# Engineering a nanobody against a glutathione-dependent peroxiredoxin

The target is a glutathione-dependent peroxiredoxin from Alphaproteobacteria.

Target sequence: MTISLGDTLPSVTLFTKNENEVQKFDLSKWSLNKKVVFFFVPGAFTQTCSKQHLPGFVSKRDEFAKKGVDAVACISVNDPHVMLAWGHQSGAIGKIEMLSDPKAEFATALGTVKDFGQPLGIRSKRCGFVTEGGLITYLHIEEPGELSGSSAIEMLAALSC

Starting nanobody, numbered sequentially rather than by an antibody scheme: QVQLVESGGGLVQAGDSLRLSCAASGLISRLDIMGWFRQAPGREREFVASIKLRTGTTYGTDSVKGRFAISRDNAKNTMYLQMNSLKPEDTAVYYCAAFETIGKIRLKVYWGQGTQVTVSS

Predicted starting complex, target first:
């Protein structure tokens, strides 16, 4: 089963870390009355993710807010400690929610889970989507090695306002 | 283009029922989804319920599950929201929305003008 336009977000628990503790993150509740931009990356600290994908959203965060976006979230299978560290290194803290899906439960529920084999293992395909109150109104799943419809530039251009 | 006209709003008491209607006209053959959103004073607009027009599959937000039901009459191009066991928290402007799939990657949304629902305690 693969998620499609007009579906609602599956009910899953993600994880985040503040400076002190790892905390559960109830995605469905958090997104209920929000317009949210989500993007999945195959891995924190990897080349495309660190050089292009996440930095694009960091640099354009204010432009998304002008389009009525309440929040931008980056999701990866990496554990919450890795996601926090990557968020600090990338200048994302305070701008992008750095969320962990450590068993790939969200990716599995979306149908975007992929076994990258060794040395990477089970991860998420690169993708981007927008929700309004949990309803998916934009969705792009990347082909391997591509960064297109899930990029900040393309998602920002696709948002109507 | 697509035009959406809501009706059926009004003032009711807690525990009452109300049925909202949304009539769609214009270039409606391209629509894939219809739904309801609501906006209470001082709050962001939030999703209430939707229906996929081809399959009849419905979705609803948790706060209204079991109380609200979305349905459609394809012959009249009209979508309904049956609202039962209304609470003061349901007080809002209710907006009809219709969605057209663009390039298989996004939905273009069309909005109605909204209908006021007020639930007094």
């Amino acid at each position: 089963m693969t998620i499609s336009l007009g579906d609602t977000l599956p009910s899953v628990t993600l994880f985040t870390k503040n400076e002190n503790e790892v905390q559960k993150f109830d995605l469905s509740k958090w997104s209920l009355n929000k317009k949210v931009v989500f993007f999945f990356v195959p891995g924190a600290f990897t080349q495309t993710c660190s050089k292009q994908h996440l930095p694009g959203f960091v640099s354009k965060r204010d432009e998304f807010a002008k389009k009525g976006v309440d929040a931008v979230a980056c999701i990866s299978v990496n554990d919450p400690h890795v996601m926090l560290a990557w968020g600090h290194q990338s200048g994302a803290i305070g701008k992008i929610e750095m969320l962990s899906d450590p068993k790939a439960e969200f990716a599995t529920a979306l149908g975007t889970v992929k076994d990258f084999g060794q040395p990477l293992g089970i991860r998420s395909k690169r993708c981007g989507f927008v929700t309004e109150g949990g309803l998916i109104t934009y969705l792009h799943i990347e082909e391997p090695g591509e960064l297109s419809g899930s990029s900040a530039i393309e998602m920002l251009a696709a948002l109507s306002c | 283009q697509v035009q959406l006209v809501e009706s059926g709003g009004g003032l009711v008491q807690a525990g009452d029922s109300l049925r909202l209607s949304c009539a769609a006209s214009g270039l409606i053959s391209r629509l894939d989804i219809m739904g309801w959103f609501r906006q209470a004073p001082g709050r962001e607009r939030e999703f209430v319920a939707s229906i996929k027009l081809r399959t009849g599959t419905t979705y609803g937000t948790d706060s209204v599950k079991g109380r609200f039901a979305i349905s459609r009459d394809n012959a009249k191009n009209t979508m309904y929201l049956q609202m039962n066991s209304l609470k003061p928290e349901d007080t809002a402007v209710y907006y009809c929305a219709a969605f057209e799939t663009i390039g298989k990657i996004r939905l273009k949304v069309y909005w109605g003008q909204g209908t006021q629902v007020t639930v007094s305690s």

All structures and binding effects described here are computed, not measured.

## The CDR2 and CDR3 contacts

Design 1 makes two CDR3 mutations, F99->L and I105->Q. F99 rests against target L135, while I105 lies on target Y138 and forms a backbone hydrogen bond with target L139. Given these mutations, the binder is predicted to bind worse than the starting nanobody, which remains the current lead. No reliable pose emerges. A smaller side chain at 99 or a polar one at 105 may bury less nonpolar surface.

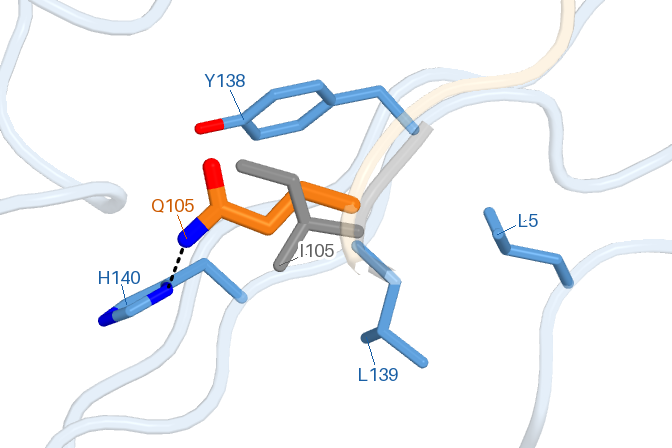
I105->Q near target Y138, L139 and H140, with the old side chain in gray, the new one in orange and target residues in blue. Here and below, any dashes link polar atoms that lie close in one sampled model; the text counts only contacts that most of the models share.

Design 2 alters CDR2 with K52->S and Y59->D. K52 touches target G6 and forms a salt bridge with target D7. Y59 hydrogen-bonds to the same aspartate and packs against it and target T8. If both are applied, predicted binding drops sharply. The pose is uncertain, but removing a positive charge and adding a negative one beside target D7 plausibly turns attraction into repulsion.

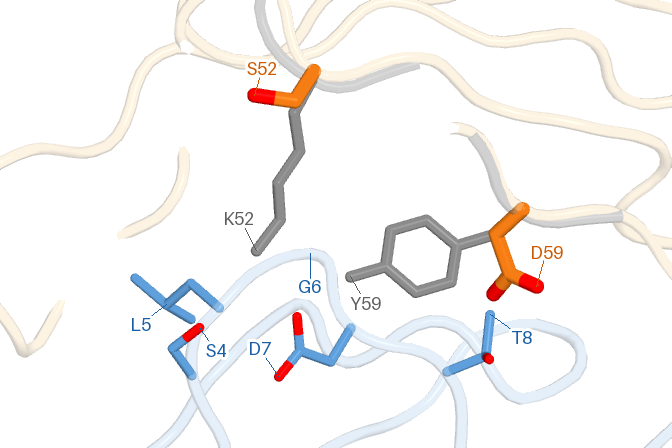
Y59->D and K52->S, laid onto the earlier design's pose, near target G6, D7 and T8.

Design 3 combines S50->L, Y59->E, F99->Y and R106->Y. In CDR2, S50 grazes target G6 and L135, and Y59 engages target D7 and T8. In CDR3, F99 meets target L135, and R106 meets target Y138. For this variant, modelled binding deteriorates greatly, and no dependable pose is found. An acid near target D7 is again a suspect, though the other mutations may contribute.

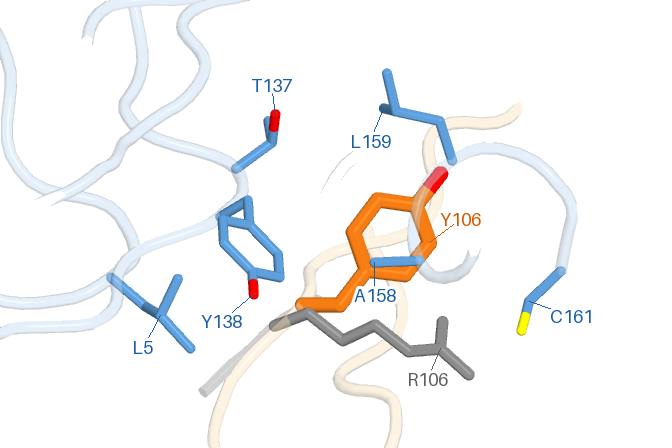
R106->Y near target Y138, A158 and C161.

Design 4 pairs K52->R with L107->S. K52 is the salt-bridge partner of target D7, while L107 in CDR3 sits against target L5 and T137 and pairs its backbone with the latter. The variant is predicted to be affinity-lowering, and its placement is unresolved. Arginine keeps the charge, so losing leucine's nonpolar bulk seems the likelier cause.

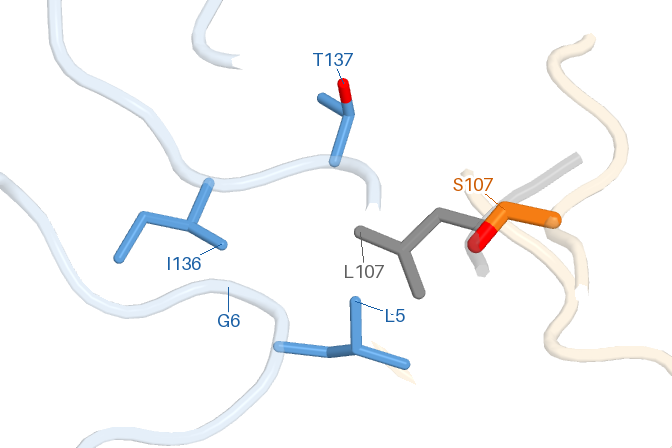
L107->S, laid onto the earlier design's pose, near target L5, I136 and T137.

## CDR1 and the CDR3 strand pairing

Design 5 carries only D32->E, at a CDR1 position with no persistent target contact. The computed consequence is that binding worsens. The variant has no trustworthy pose, and the contacts do not explain why so conservative a change matters.

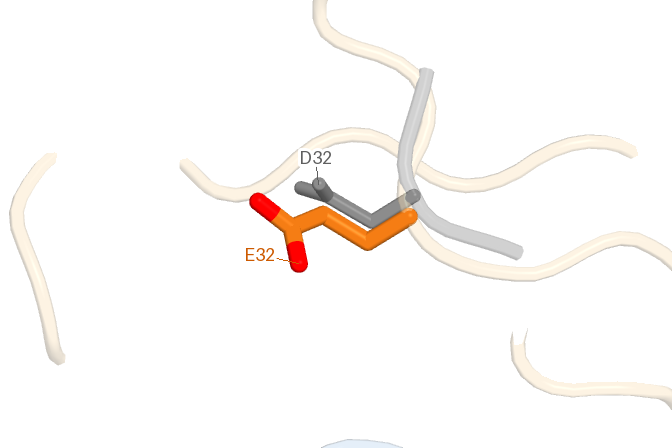
D32->E, with no target residue close enough to be drawn.

Design 6 changes CDR3 through F99->I, T101->V, I105->M and R106->L. F99 contacts target L135, T101 brushes target L5, and I105 and R106 lie against target Y138, with I105 also bonded to the target L139 backbone. If tested, this design is expected to come out far behind the current lead. Its contacts cannot be assigned, but the result suggests that a more hydrophobic loop is not enough without a matching shape.

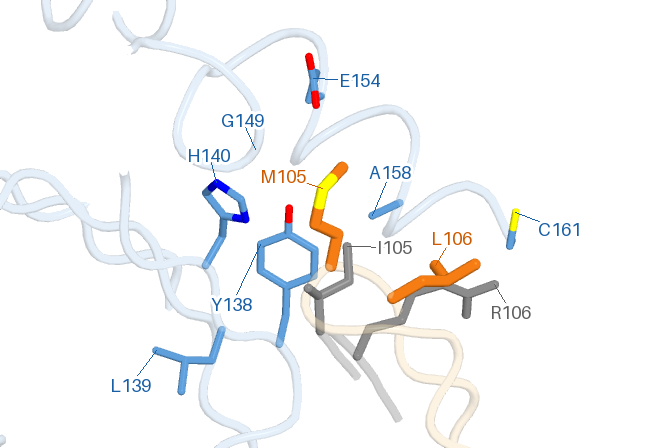
I105->M and R106->L near target Y138, L139, H140 and C161.

Design 7 introduces I105->H and V109->R in CDR3. I105 has its contacts with target Y138 and L139, whereas V109 makes no lasting contact. With these mutations, the binder is predicted to bind much better, and it becomes the current lead.

H105 keeps the old contacts, reaches target H140 and adds a hydrogen bond to the target L139 backbone. R109 forms a salt bridge with target E132. Elsewhere, framework F47 loses target L135 but gains a backbone hydrogen bond with target L32, which binder T61 now touches too. Binder F99 reaches target T137, and binder E44 no longer sits near the like charge of target D70. A hydrogen-bonding ring probably suits the strand edge, as a cation suits the glutamate, but neither mutation can be credited alone.

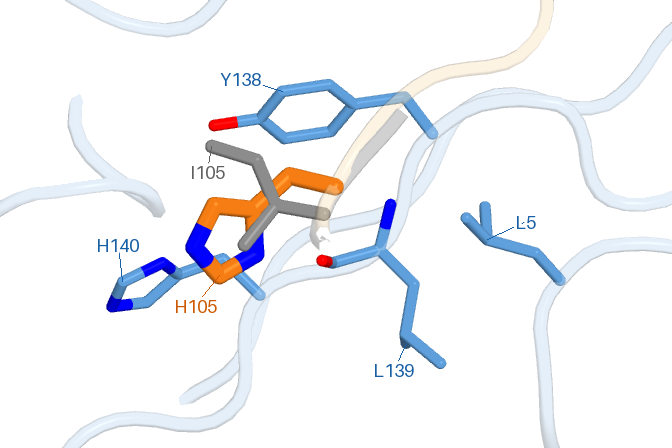
I105->H near target Y138, L139 and H140.

Design 8 adds G103->N at a CDR3 position without a stable target contact. Predicted binding goes up, and the mutation joins H105 and R109 in the current lead. N103 only brushes target L5, so contacts explain little. Replacing a flexible glycine may help the loop hold its bound shape.

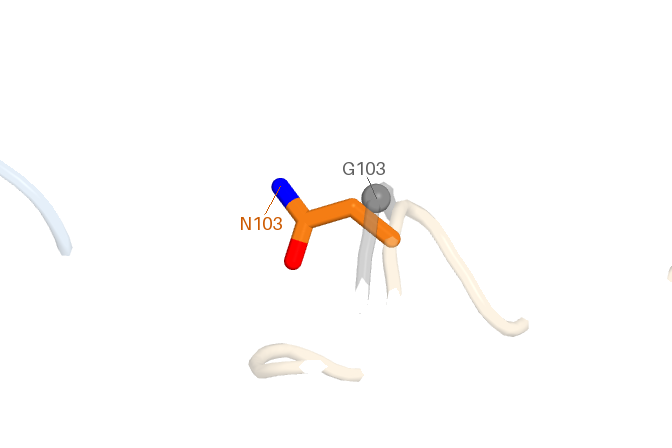
G103->N, with no target residue near enough to be drawn.

## The patch at target L5 and T137, and the outer loops

Design 9 combines I33->M, Y59->F, R106->K and L107->I. In the current lead, I33 of CDR1 covers target G6, and Y59 bonds to target D7 and touches target T8. R106 lies against target A158 and C161, and L107 against target L5 and T137. For this variant, predicted binding deteriorates severely, with no reliable pose. Each swap is chemically mild, which suggests that exact shape matters at one or more of these sites.

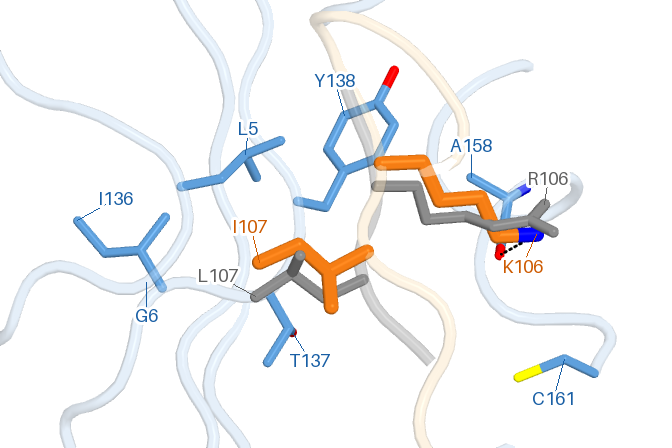
R106->K and L107->I near target L5, T137, A158 and C161.

Design 10 makes L107->N alone, replacing the leucine that contacts target L5 and T137. The variant is predicted to be strongly affinity-lowering. Its pose is unresolved, but here the loss belongs to one position. Asparagine is near leucine in size, so the likely problem is a polar amide where the target offers nonpolar surface.

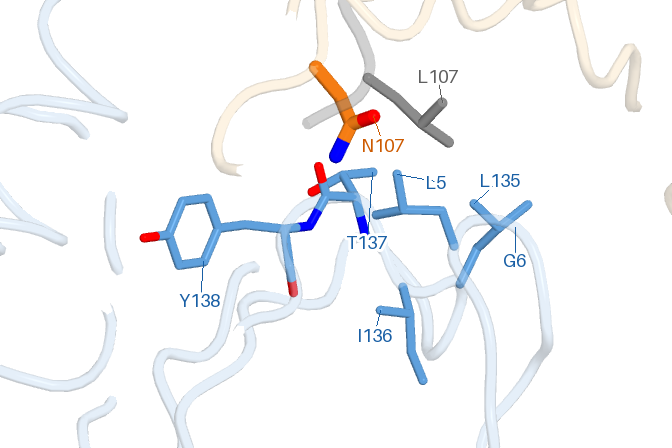
L107->N, laid onto the earlier design's pose, near target L5, L135 and T137.

Design 11 makes R30->S in CDR1 and T55->S in CDR2, where neither residue consistently touches the target. The computed consequence is that binding holds about steady. Neither serine engages the target either, which probably explains the indifference. The mutations are not carried forward.

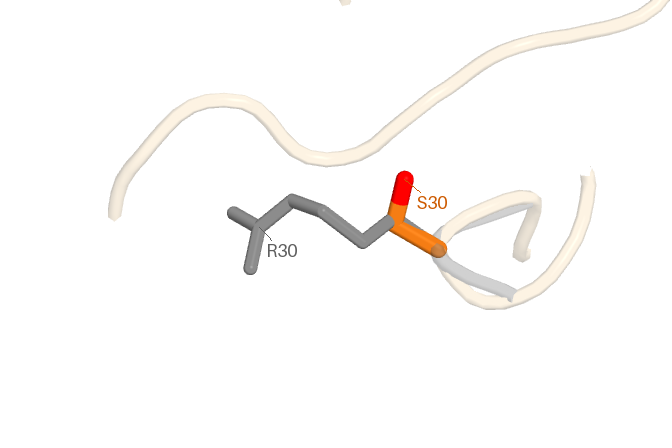
R30->S, with no target residue within drawing distance.

Design 12 brings together Y59->F, F99->M, K104->R and L107->Y. Y59 engages target D7 and T8, and F99 covers target L135 and T137. K104 in CDR3 grazes target L5, while L107 contacts target L5 and T137. If tested, the design is expected to fall far behind the current lead. No dependable pose emerges. Tyrosine may be too bulky for the leucine's place, although the other changes could share the blame.

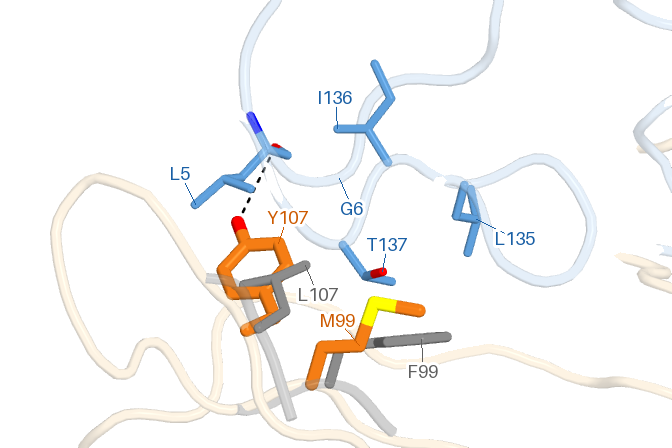
L107->Y and F99->M near target L5, L135 and T137.

## The flanks of CDR3

Design 13 contains S50->G, Y59->S, F99->Y and R109->G. S50 lightly touches target T8 and L135, Y59 engages target D7 and T8, F99 covers target L135 and T137, and R109 pairs with target E132. Given this set, the binder is predicted to bind worse. G50 and G109 make no steady contact, and S59 merely grazes target T8. Y99 keeps its packing and hydrogen-bonds to target E132, apparently too little to offset the lost salt bridge and CDR2 contacts.

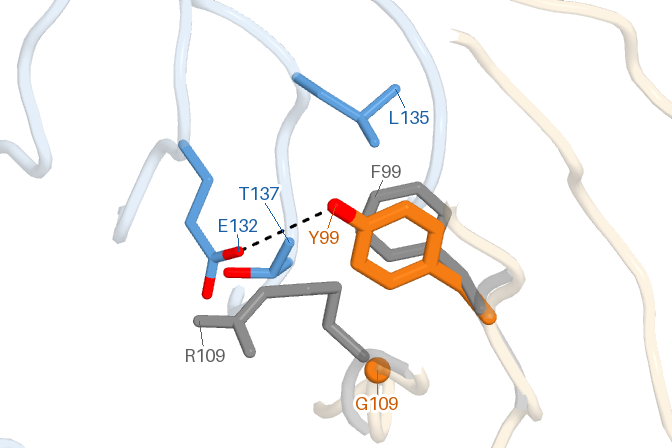
F99->Y and R109->G near target E132, L135 and T137.

Design 14 makes I28->T and I33->V in CDR1, with T101->L and R106->L in CDR3. I28 and T101 have no persistent contacts, I33 covers target G6, and R106 lies against target A158 and C161. When these are applied, predicted binding rises, and all four pass into the current lead.

T28 stays out of contact, V33 retains target G6, L101 brushes target L5, and L106 settles against target Y138 and C161. Leucine plausibly suits that aromatic and sulfur-containing surface. However, R106->L also appears in the much weaker design 6, so any benefit it brings can be outweighed or depends on its neighbors.

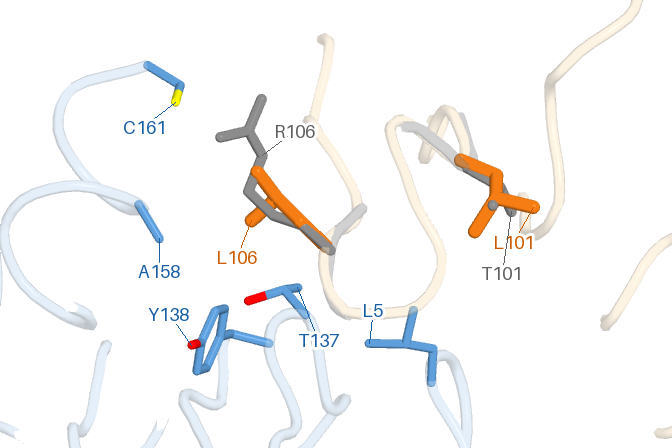
R106->L and T101->L near target L5, Y138 and C161.

Design 15 applies F99->L, L101->R, K104->R and L106->V. F99 covers target L135 and T137, L101 and K104 skim target L5, and L106 meets target Y138 and C161. For this variant, modelled binding deteriorates. L99, R101 and R104 keep their predecessors' partners, but V106 loses target C161 and binder H105 loses target Y138. Framework F37 gains target G133 and L135, and F47 also reaches the latter. The smaller side chains may loosen CDR3 packing more than the framework can compensate.

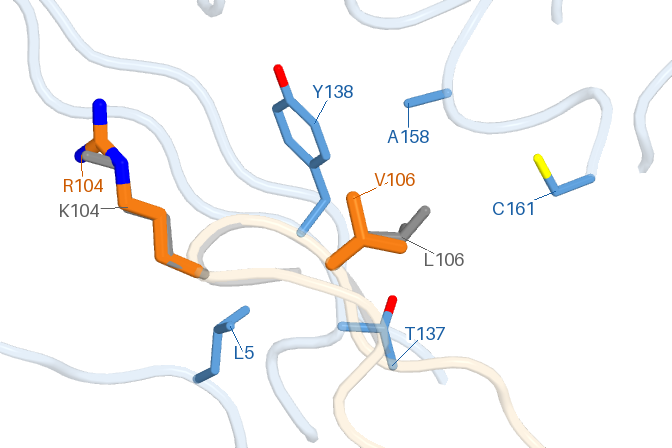
L106->V and K104->R near target L5, Y138 and C161.

## The target's N-terminal loop and neighboring strands

Design 16 pairs V33->T with Y59->H. V33 rests on target G6, while Y59 packs against target D7 and T8 and hydrogen-bonds to the aspartate. The variant is predicted to be roughly affinity-preserving, and the current lead stays. T33 only grazes target G6 and L135, and H59 keeps target T8 but loses target D7. That hydrogen bond therefore seems dispensable, at least with histidine's polar ring in place.

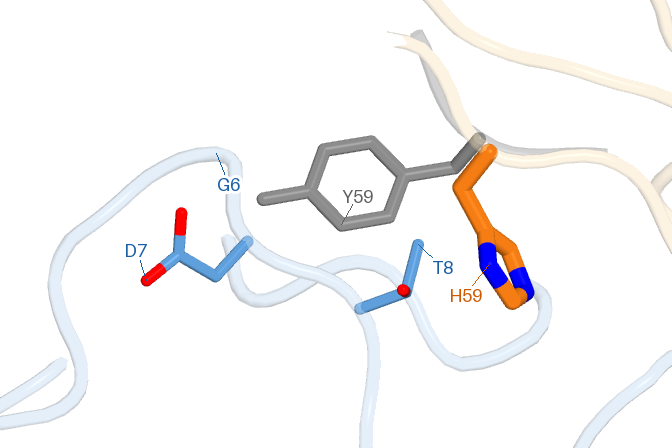
Y59->H near target G6, D7 and T8.

Design 17 combines D32->V, K104->Y, H105->T and L106->S. D32 and K104 skim target L5, H105 lies against target Y138 and H140 while bonding to target L139, and L106 meets target Y138 and C161. The computed consequence is that binding worsens greatly.

T105 keeps the backbone pairing and target Y138, but loses target H140 and the additional hydrogen bond. S106, V32 and Y104 make only glancing contacts, and binder Y59 loses its bond to target D7. Small polar residues at 105 and 106 probably cover this strand poorly.

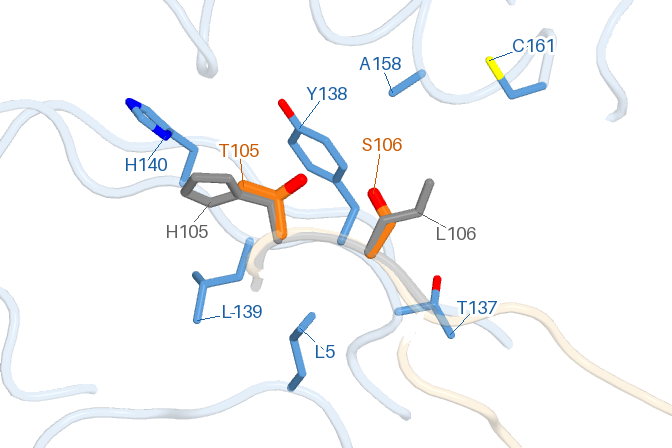
H105->T and L106->S near target Y138, L139, H140 and C161.

Design 18 makes D32->I, Y59->V, K104->R and R109->F. D32 and K104 brush target L5, and Y59 engages target D7 and T8. R109 pairs with target E132, close to the like charge of target K35. If tested, this design is expected to trail the current lead by a wide margin.

V59 retains only target T8, F109 touches target E132 without a salt bridge, and R104 still brushes target L5. New packing of I32 on target L5 and binder K52 on target D7 apparently cannot replace the lost charge pair and tyrosine ring.

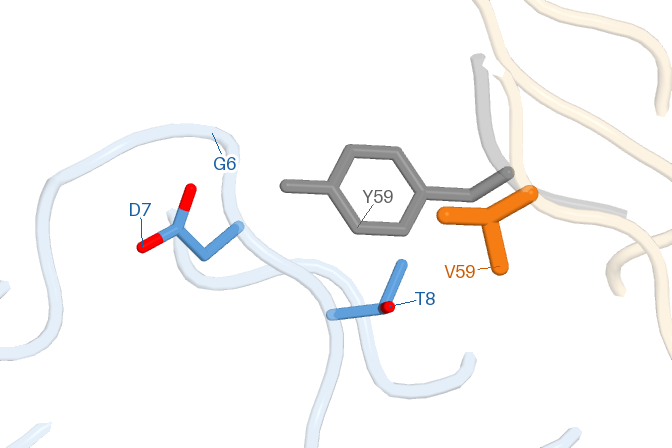
Y59->V near target G6, D7 and T8.

## The whole interface

Design 14 is the best overall and is predicted to bind far better than the starting nanobody, in a confidently modelled pose. It carries I28->T, I33->V, T101->L, G103->N, I105->H, R106->L and V109->R.

Final sequence: QVQLVESGGGLVQAGDSLRLSCAASGLTSRLDVMGWFRQAPGREREFVASIKLRTGTTYGTDSVKGRFAISRDNAKNTMYLQMNSLKPEDTAVYYCAAFELINKHLLKRYWGQGTQVTVSS

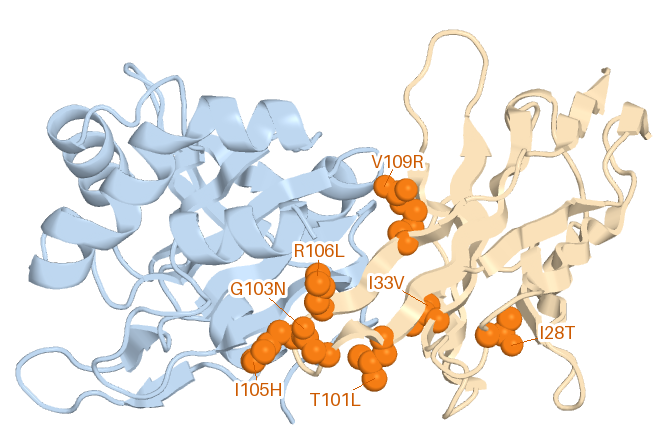
The final complex, with the target in pale blue, the binder in pale orange and side chains that differ from the start as orange spheres.

The predictions favor a CDR3 whose backbone pairs with target L139 and T137 through positions 105 and 107. Leucine at 107, against target L5 and T137, has direct support from a single mutation, as does asparagine over glycine at 103. Combined mutations point to histidine at 105 beside target Y138 and H140, leucine at 106 against target Y138 and C161, phenylalanine at 99 over target L135 and T137, and arginine at 109 opposite target E132.

Outside CDR3, the favored designs keep lysine at 52 beside target D7 and a polar ring, tyrosine or histidine, at 59 over target T8. Framework F47 and T61, never varied here, rest against target L32.

The predictions argue against a polar residue at 107 and glutamate at 32. Less directly, they disfavor acids facing target D7, small side chains at 59, 105 or 106, and loss of the positive charge facing target E132.